The starting design was an antibody Fv modelled against an NADPH-dependent FMN reductase-like domain-containing protein. Everything said here about binding rests on computed structures and interface scores, with nothing measured at the bench.

Target: MKVIGIIGSPRKDGNTTYLMKRVLEVLDNNFETEMIFLKELDINPCEGCHSCVNKGNCIIEDDMQLIFEKLKKSSVILLSSPVYMGGTTSRLRIFMERTWHLRKGQLKNKIASYIVVGRRDLGVAVNEIEEYFSRIKALKLSGIIGYGFEKNDINKDHESLNNVARLSNQILNLYKTKNL

Starting design: VH: DVQLQESGPSLVKPSQTLSLTCSVTGDSVSSRSWSWIRKFPGNRLEYMGYVYQWGDIYYNPSLKSRISITRDTSKNQYYLDLNSVTTEDTATYYCANRANWYWGQGTLVTVSA VL: DIVLTQSPATLSVTPGNSVSLSCRASQSVYIQFHWYQQKSHESPRLLIKAADMRESGIPSRFSGSGSGTDFTLSINSVETEDFGMYFCQQADYLPPTFGGGTKLEIK

Backbone model:
């Protein structure tokens, strides 16, 4: 039973990273958890080459290759991003597009959710991530949206912190129902 | 195959610092969250604290002024220091991963004059 | 801190009979509720996590149930290897806390 948390934020101490850590802390009581900070990895955009159609895997040899195996072995996938210019970060966008070859059922029925933090107008970023989850055929749970203006603002957002417990419990309950 | 082994003194004098080491094999100390748990005479268990895989630390408030948990990734070890011990700190001390799937064998530490 | 009260403190049973061990929390917990077995001179072993999820390798005669403040560990047809201490734990609220234990012994 594995949970993988993907951090699209460039900041290790930012609001989205803080919320991801809190969710993973709760889930770590029942799951093997791993947090992946995309900024620390050598990941490159999709080149649109379509070599994966014939080969069944992306041919670009970078750190995404390890992430593909971790995704396939996970039971739960959590994506997180601040809102940059109305959408997710470019790094999270790269992650999503590089997993295009995994849309064929390799991630089907995994539990998936999101953590999105910004000042306002978070819906475009949330919709982008939810569309990705539909494309990989995951079981989607409503995630956490948080409103933060500056570093550490999320500590004062009691609703987003209460949603840590809610999301964590929903993940565990859905996992239990799936494995009955 | 993850294995945990506690090491350190079995006897500590009151007012001294109790220092224990947990040696981890079969996994990196930085890839998981790790805890210290103790069992008192009379079967009472206490969760002392833990270090998360990303380095953040939690201490039980009952111990907060006396406890320190650290780790050394180059030695693949993590540590417990408990300051200003009394006879009431006599217990079997366990290291474990935070999810409590893996436990060390435990080490009895007696605090006496 | 959340106090977990286990009852009974000692439970004497003849092998082959079934038993239930109770754990009551001082306030409602969500789902991070676990059961451990500890035999003499051994480390604790996780039996049940999340109230009712049996850990890999644990015999099917062990089962967990309950929610809120009241949790139960059931052992159907107790075997001689099952004698020892049983502890409940909550991990929804910090600090994580354990119950005082129930000793399961041969009658």
């Amino acid at each position: 039973m594995k949970v993988i948390g993907i951090i699209g934020s460039p900041r290790k101490d930012g609001n989205t990273t803080y919320l991801m850590k809190r969710v993973l802390e709760v889930l770590d009581n029942n799951f093997e958890t791993e947090m992946i900070f995309l900024k620390e990895l050598d990941i490159n955009p999709c080149e649109g080459c379509h070599s994966c159609v014939n080969k069944g895997n992306c041919i670009i040899e970078d750190d995404m290759q390890l992430i593909f195996e971790k995704l396939k072995k996970s039971s739960v996938i959590l994506l997180s991003s601040p809102v940059y210019m109305g959408g997710t970060t470019s790094r999270l966008r790269i992650f999503m597009e590089r997993t295009w070859h995994l849309r064929k059922g390799q991630l089907k029925n995994k539990i998936a959710s999101y953590i999105v933090v910004g000042r306002r107008d978070l819906g475009v970023a949330v919709n982008e991530i939810e569309e990705y989850f539909s494309r990989i055929k995951a079981l989607k749970l409503s995630g956490i949206i948080g409103y933060g203006f500056e570093k550490n603002d999320i500590n004062k957002d009691h609703e987003s912190l209460n949603n840590v417990a809610r999301l964590s419990n929903q993940i565990l309950n859905l996992y239990k129902t799936k494995n009955l | 195959d993850v294995q945990l082994q506690e090491s350190g003194p079995s006897l500590v004098k009151p007012s001294q610092t109790l220092s224990l080491t947990c040696s981890v094999t079969g996994d990196s100390v930085s890839s998981r969250s790790w805890s210290w748990i103790r069992k008192f005479p009379g079967n009472r268990l206490e969760y002392m604290g833990y270090v998360y895989q990303w380095g953040d630390i939690y201490y039980n408030p009952s111990l907060k002024s006396r406890i320190s948990i650290t780790r050394d990734t180059s030695k693949n070890q993590y540590y417990l220091d408990l300051n200003s011990v009394t006879t009431e700190d006599t217990a079997t001390y366990y290291c474990a991963n935070r999810a409590n799937w893996y436990w060390g064998q435990g080490t009895l530490v007696t605090v006496s004059a | 801190d959340i106090v977990l009260t286990q009852s009974p403190a000692t439970l004497s049973v003849t092998p082959g009979n079934s038993v239930s061990l109770s754990c009551r929390a001082s306030q409602s917990v969500y789902i991070q509720f676990h059961w451990y077995q500890q035999k003499s001179h051994e480390s604790p072993r996780l039996l049940i996590k999340a109230a009712d999820m049996r850990e890999s390798g644990i015999p099917s005669r062990f089962s967990g149930s309950g929610s809120g403040t009241d949790f139960t560990l059931s052992i159907n047809s107790v075997e001689t290897e099952d004698f020892g201490m049983y502890f409940c734990q909550q991990a929804d609220y910090l600090p994580p806390t354990f119950g005082g234990g129930t000793k399961l012994e041969i009658k």

Heavy and light chain residues carry the prefixes H: and L:, and target residues have none. Numbering is sequential along each chain and follows no antibody scheme.

The heavy chain lay across the target's K21 to N30 helical stretch and the neighbouring strand. In CDR-H2, H:Y52 hydrogen-bonded to E25 and H:W54 covered K21, L24, E25 and M35. Salt bridges joined H:D56 to K21, H:R98 to D28 and H:R32 to E32. The light chain met N29 and N30 and extended over the C-terminal helix, with L:Y30 on N169, L:I31 and L:A50 on L172, and L:D52 paired with K176.

## Trial 1: CDR-H2 and CDR-L1

H:Y52H + L:Y30E was inferior to the starting design by the score. The two tyrosines had rested on E25 and N169, respectively. Histidine offers a smaller ring and glutamate none, so lost packing is a plausible cause. However, the variant could not be placed reliably on the target, leaving its contacts unknown.

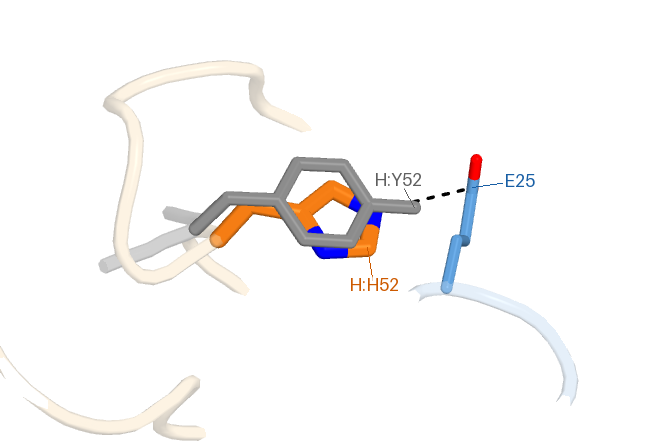
H:Y52H beside E25, with the old side chain in gray, the new one in orange and target residues in blue. Each close-up shows one of several predicted models, with close polar atoms joined by dashes; the discussion ignores those that don't recur across predictions.

## Trial 2: CDR-H2 and CDR-H3

H:Y52R + H:R98P was predicted to bind more weakly than the start. Arginine at H:52 might seem suited to acidic E25, but proline at H:98 could not supply the old salt bridge to D28 or the hydrogen bond to the E25 backbone. No dependable pose emerged to show which mattered.

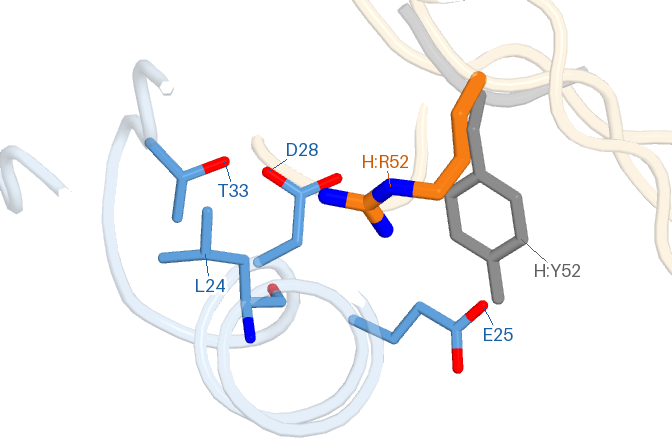
H:Y52R with target residues L24, E25, D28 and T33.

## Trial 3: CDR-H2 and CDR-L1

With H:Y52G + L:I31V, the score was inferior to that of the start. Glycine removed the side chain that had met E25, and valine shortened the one against L172. Both may have reduced the buried surface, although the pose was too uncertain to check.

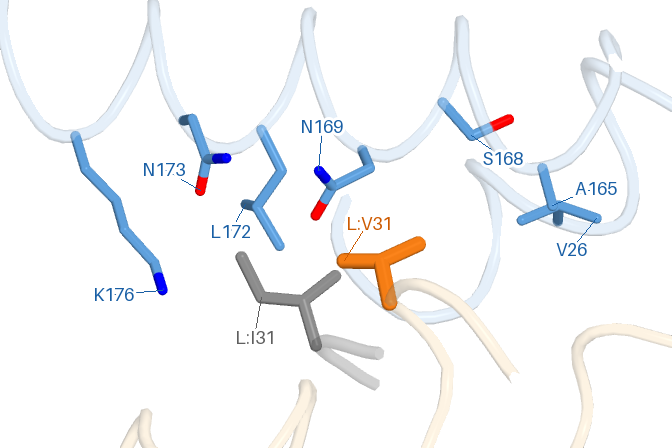
L:I31V near target residues N169, L172, N173 and K176.

## Trial 4: CDR-H3 and CDR-L1

H:W101E + L:F33L was far superior by the score and became the best design so far. H:W101 had packed on N30, F31 and E32, whereas the glutamate merely put a like charge near E32. Neither residue at L:33 made steady contact with the target.

Those local contacts do not explain the gain. Elsewhere, H:N97 formed a hydrogen bond to E32 and L:H34 one to the N29 backbone, while H:R98 lost its bond to the E25 backbone. Removing two bulky aromatics may have let neighbouring polar groups settle closer.

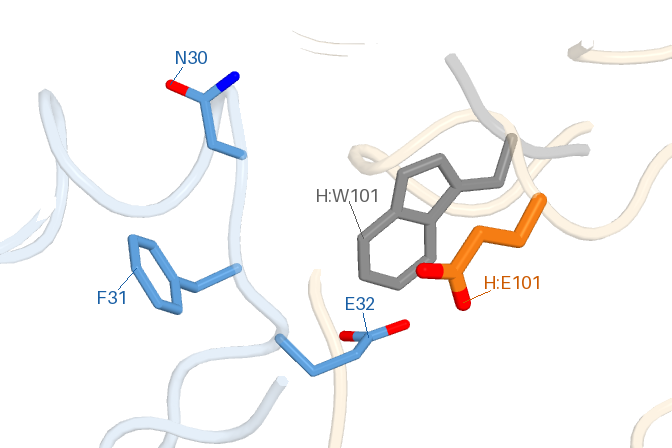
H:W101E alongside N30, F31 and E32 of the target.

## Trial 5: CDR-L1 and CDR-L2

L:Y30H + L:M53Q was predicted to bind much more weakly than the trial 4 design. L:Y30 had packed on N169 and hydrogen-bonded to N173, but histidine only brushed K176. L:M53 had nestled among M1, Y175 and K176, while glutamine just grazed M1. That patch probably suits methionine's flexible, nonpolar chain better than an amide, though either loss could have driven the result.

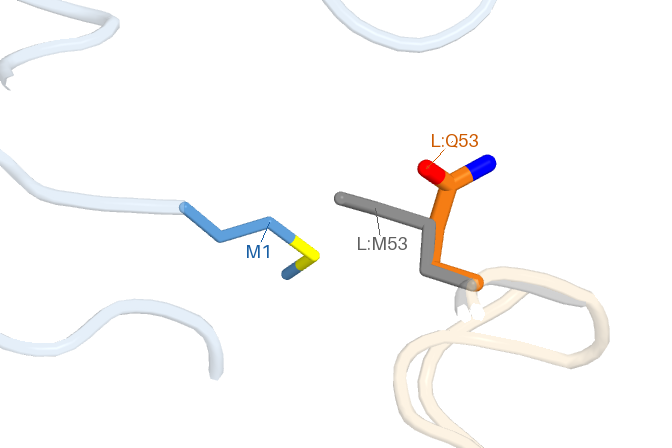
L:M53Q near M1, with the old binder laid onto the new pose.

## Trial 6: CDR-H3 and CDR-L1

H:E101Y + L:I31D proved far inferior by the score. Tyrosine removed the like charge near E32 but hardly reached the target. Aspartate at L:31 traded packing on L172 and K176 for a salt bridge to K176, and the link between H:D56 and K21 disappeared. An exposed ion pair may be poor compensation for uncovering a leucine.

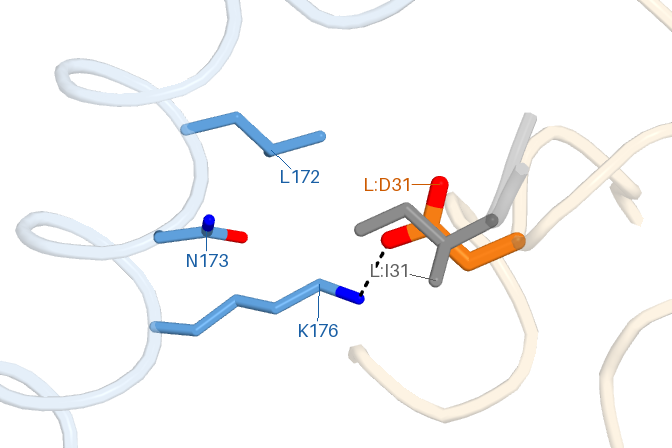
L:I31D facing L172, N173 and K176.

## Trial 7: CDR-H2 and CDR-H3

For H:Q53T + H:R98K, predicted binding was weaker than for the trial 4 design. H:Q53 had packed on E34 and bonded to the M35 backbone, whereas threonine bonded to the T33 backbone. Lysine kept the arginine's contacts with D28 and N29, adding a salt bridge to D28 and a hydrogen bond to the E25 backbone. These apparently favorable contacts leave the decline unexplained.

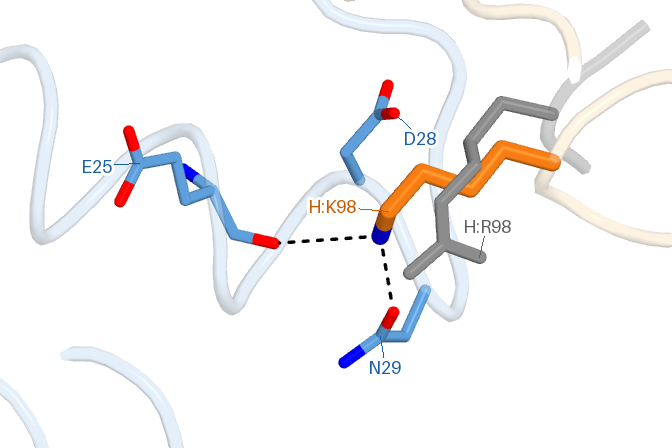
H:R98K with target residues E25, D28 and N29.

## Trial 8: CDR-H2 and CDR-L3

H:Q53T + L:D92Q + L:P96L was superior by the score, replacing trial 4 as the best design so far. Threonine again bonded to the T33 backbone, this time with H:R98 retained. Neither original light chain residue had engaged the target steadily, but L:Q92 now hydrogen-bonded to N169 and L:L96 lightly touched N29.

L:Q32 also gained a bond to N169, and L:Y30 packed on A165. Glutamine is longer than aspartate and can both donate and accept hydrogen bonds, which may suit N169, but no single mutation can take the credit.

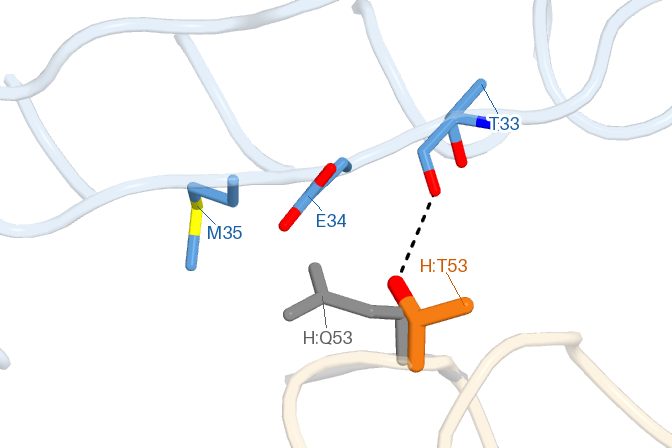
H:Q53T beside the target strand at T33, E34 and M35.

## Trial 9: CDR-H2

H:Y52L + H:D56S was predicted to bind far more weakly than the trial 8 design. Leucine kept the tyrosine's contact with E25 and added D28, but serine gave up the salt bridge to K21 and scarcely reached it. H:W54 also came off E25. New contacts from H:Y50 to E25 and H:R98 to D28 apparently could not offset the disturbance to this loop.

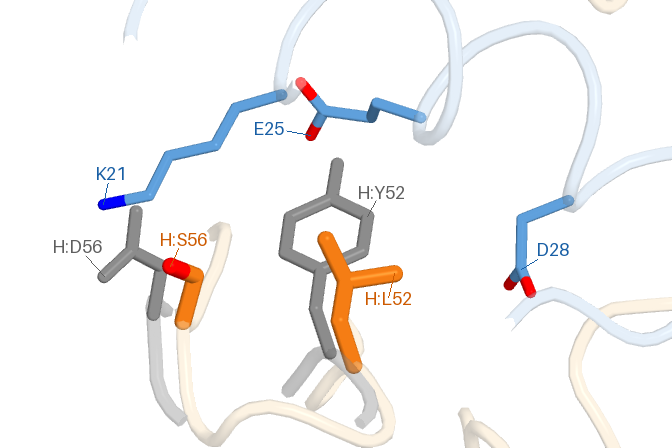
H:Y52L + H:D56S opposite K21, E25 and D28.

## Trial 10: CDR-L3

By the score, L:A91Q + L:Q92Y was far inferior. Glutamine at L:91 preserved the alanine's packing and backbone bond to N29 and added another hydrogen bond. Tyrosine at L:92 lay on A165 instead of bonding to N169. Meanwhile, L:Y30 lost A165 and L:Q32 stopped packing on N169, suggesting that the larger side chains displaced useful neighbours.

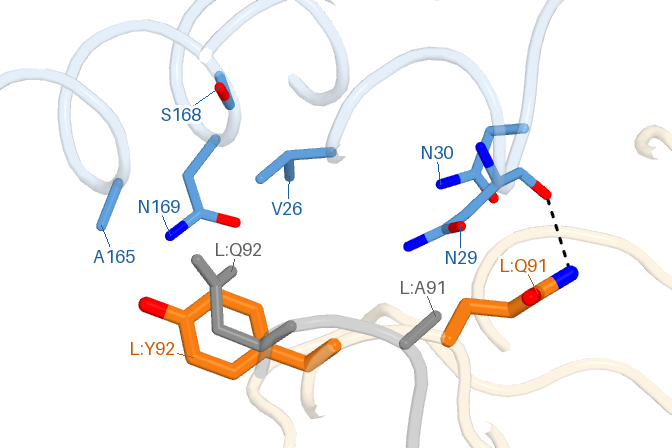
L:A91Q + L:Q92Y near N29, N30, A165 and N169.

## Trial 11: CDR-H2 and CDR-L3

Much weaker binding was predicted for H:D56W + L:Q92W. Both tryptophans found surface to cover: K21 and M35 for H:W56, and V26, V164 and A165 for L:W92. In exchange, the K21 salt bridge and the glutamine's bond to N169 were lost, and H:W54 no longer packed on K21 or E25. Added bulk seemed a poor substitute for matched polar partners.

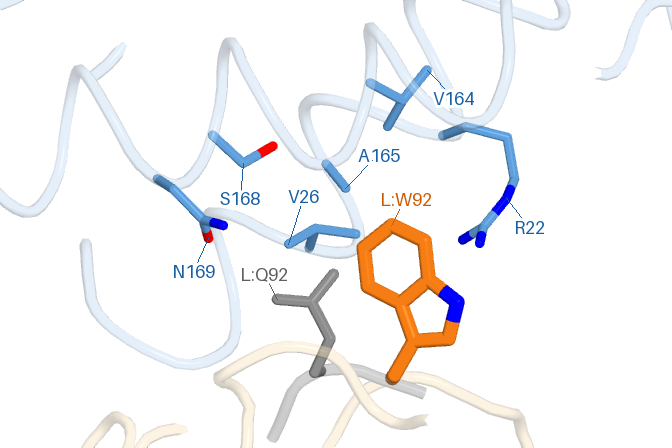
L:Q92W among V26, V164, A165 and N169.

## Trial 12: CDR-H3 and CDR-L3

H:R98Y + L:Q92H came out far inferior by the score. Tyrosine packed on D28 and N29 but lacked the arginine's positive charge and its bonds to N29 and the E25 backbone. Histidine moved the L:92 contact from N169 to A165, as the other aromatics had done. Both sites exchanged hydrogen bonds for packing, which probably suits these polar surfaces less well.

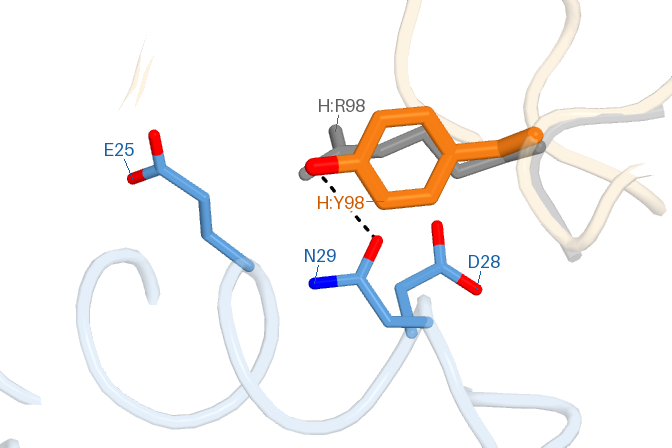
H:R98Y against E25, D28 and N29.

## Trial 13: CDR-H3 and CDR-L3

H:A99P + L:L94S was predicted to bind more tightly than the trial 8 design and became the best design so far. Alanine had only skimmed D28 and N29, whereas proline packed on N29 and N30. Serine at L:94 gave up the leucine's marginal touch on E25.

Nearby, H:R98 exchanged its bond to the E25 backbone for a salt bridge with D28, and H:Y52 extended its packing to D28. Proline may have filled a gap and stiffened the loop, though it was never tested alone.

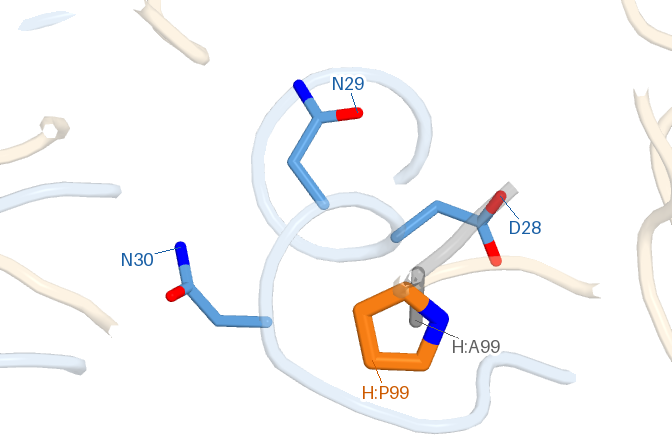
H:A99P next to D28, N29 and N30.

## Trial 14: CDR-H2, CDR-L1 and CDR-L3

H:W54F + L:I31Y + L:A91R was far inferior to the trial 13 design by the score. The original residues had held the patch around L24 and M35, the side chain of L172, and N29, respectively. None of the replacements made steady contact, and the pose shifted, breaking the H:R32 salt bridge to E32. A smaller anchor or crowding at the light chain positions could each have been responsible.

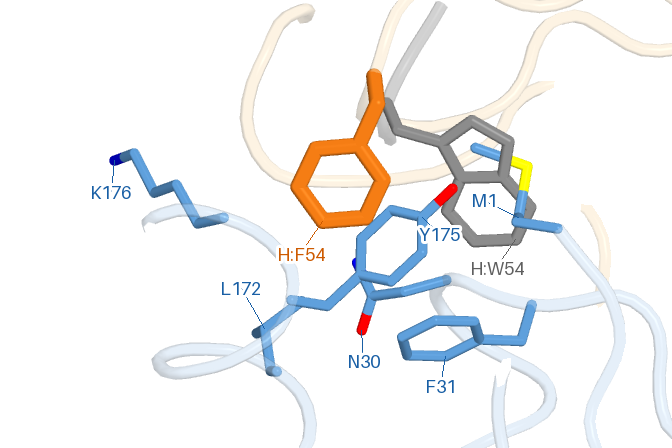
H:W54F with M1, N30, F31, L172, Y175 and K176, the old binder laid onto the new pose.

## Trial 15: CDR-H2 and CDR-L2

Predicted binding was far weaker with H:Y52S + L:A50V. Serine lost the tyrosine's packing on E25 and D28. Valine retained the alanine's contact with L172 and backbone bond to K176, and added packing on N30 and K176, but L:M53 came away from M1. The missing ring is a likely cost, and the extra bulk at L:50 may have contributed.

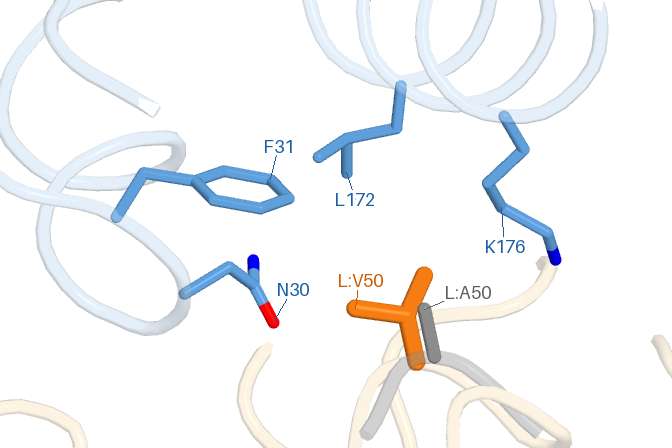
L:A50V near N30, F31, L172 and K176.

## Trial 16: CDR-H2 and CDR-H3

H:Y52E + H:R98N gave a far inferior score. Glutamate replaced the tyrosine's packing with a negative charge beside E25 and D28. Asparagine lost the arginine's salt bridge to D28 and bond to N29, barely reaching either. Together they probably made the binder too negative for this acidic face.

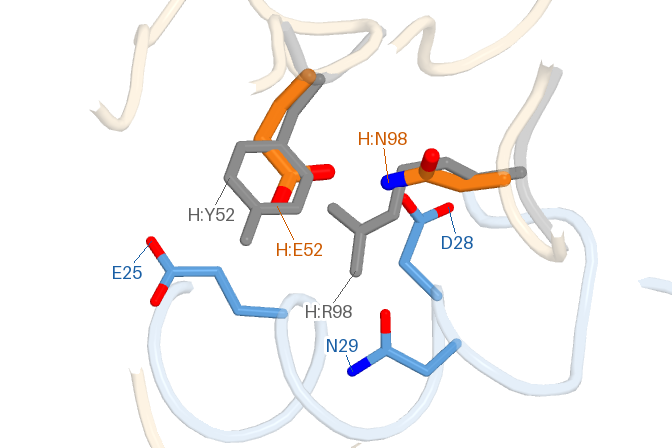
H:Y52E + H:R98N facing E25, D28 and N29.

## The final design

The best design overall came from trial 13 and carried H:Q53T + H:A99P + H:W101E + L:F33L + L:D92Q + L:L94S + L:P96L. It was far superior to the start by the score, and its interface was predicted with confidence.

Final design: VH: DVQLQESGPSLVKPSQTLSLTCSVTGDSVSSRSWSWIRKFPGNRLEYMGYVYTWGDIYYNPSLKSRISITRDTSKNQYYLDLNSVTTEDTATYYCANRPNEYWGQGTLVTVSA VL: DIVLTQSPATLSVTPGNSVSLSCRASQSVYIQLHWYQQKSHESPRLLIKAADMRESGIPSRFSGSGSGTDFTLSINSVETEDFGMYFCQQAQYSPLTFGGGTKLEIK

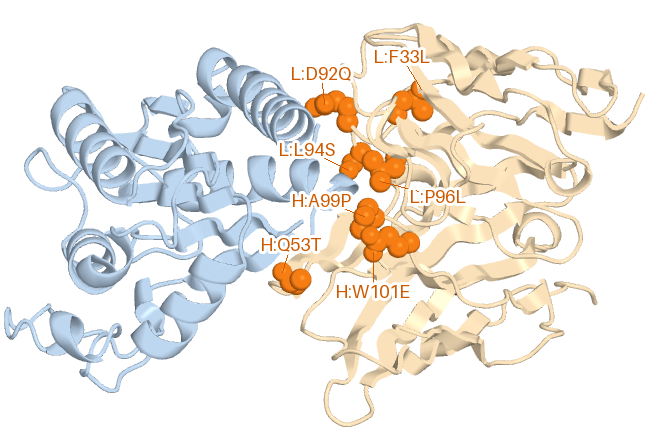
The whole final complex, with the target in pale blue, the binder in pale orange and side chains that differ from the start as orange spheres.

## What the target wants

Mutations always came in groups, so preferences at single positions are inferences. On the heavy chain, the predictions favored tyrosine at H:52 over E25 and D28, tryptophan at H:54 over L24 and M35, and complementary charges: H:D56 for K21, H:R98 for D28 and H:R32 for E32. Proline at H:99 fitted against N29 and N30, and the gain that accompanied H:E101 and L:L33 suggests that the original aromatics there were dispensable.

On the light chain, they favored nonpolar cover from L:I31 and L:A50 on L172 and from L:M53 on M1, with L:D52 pairing with K176. Around N169, they favored the ring of L:Y30 and the amides of L:Q32 and L:Q92, while a small L:A91 met N29.

The predictions argued against acidic side chains facing E25 and D28, polar replacements at L:31 and L:53, larger residues at L:91 and aromatics at L:92. Extra contacts generally failed to pay when they came at the expense of established packing or polar partners.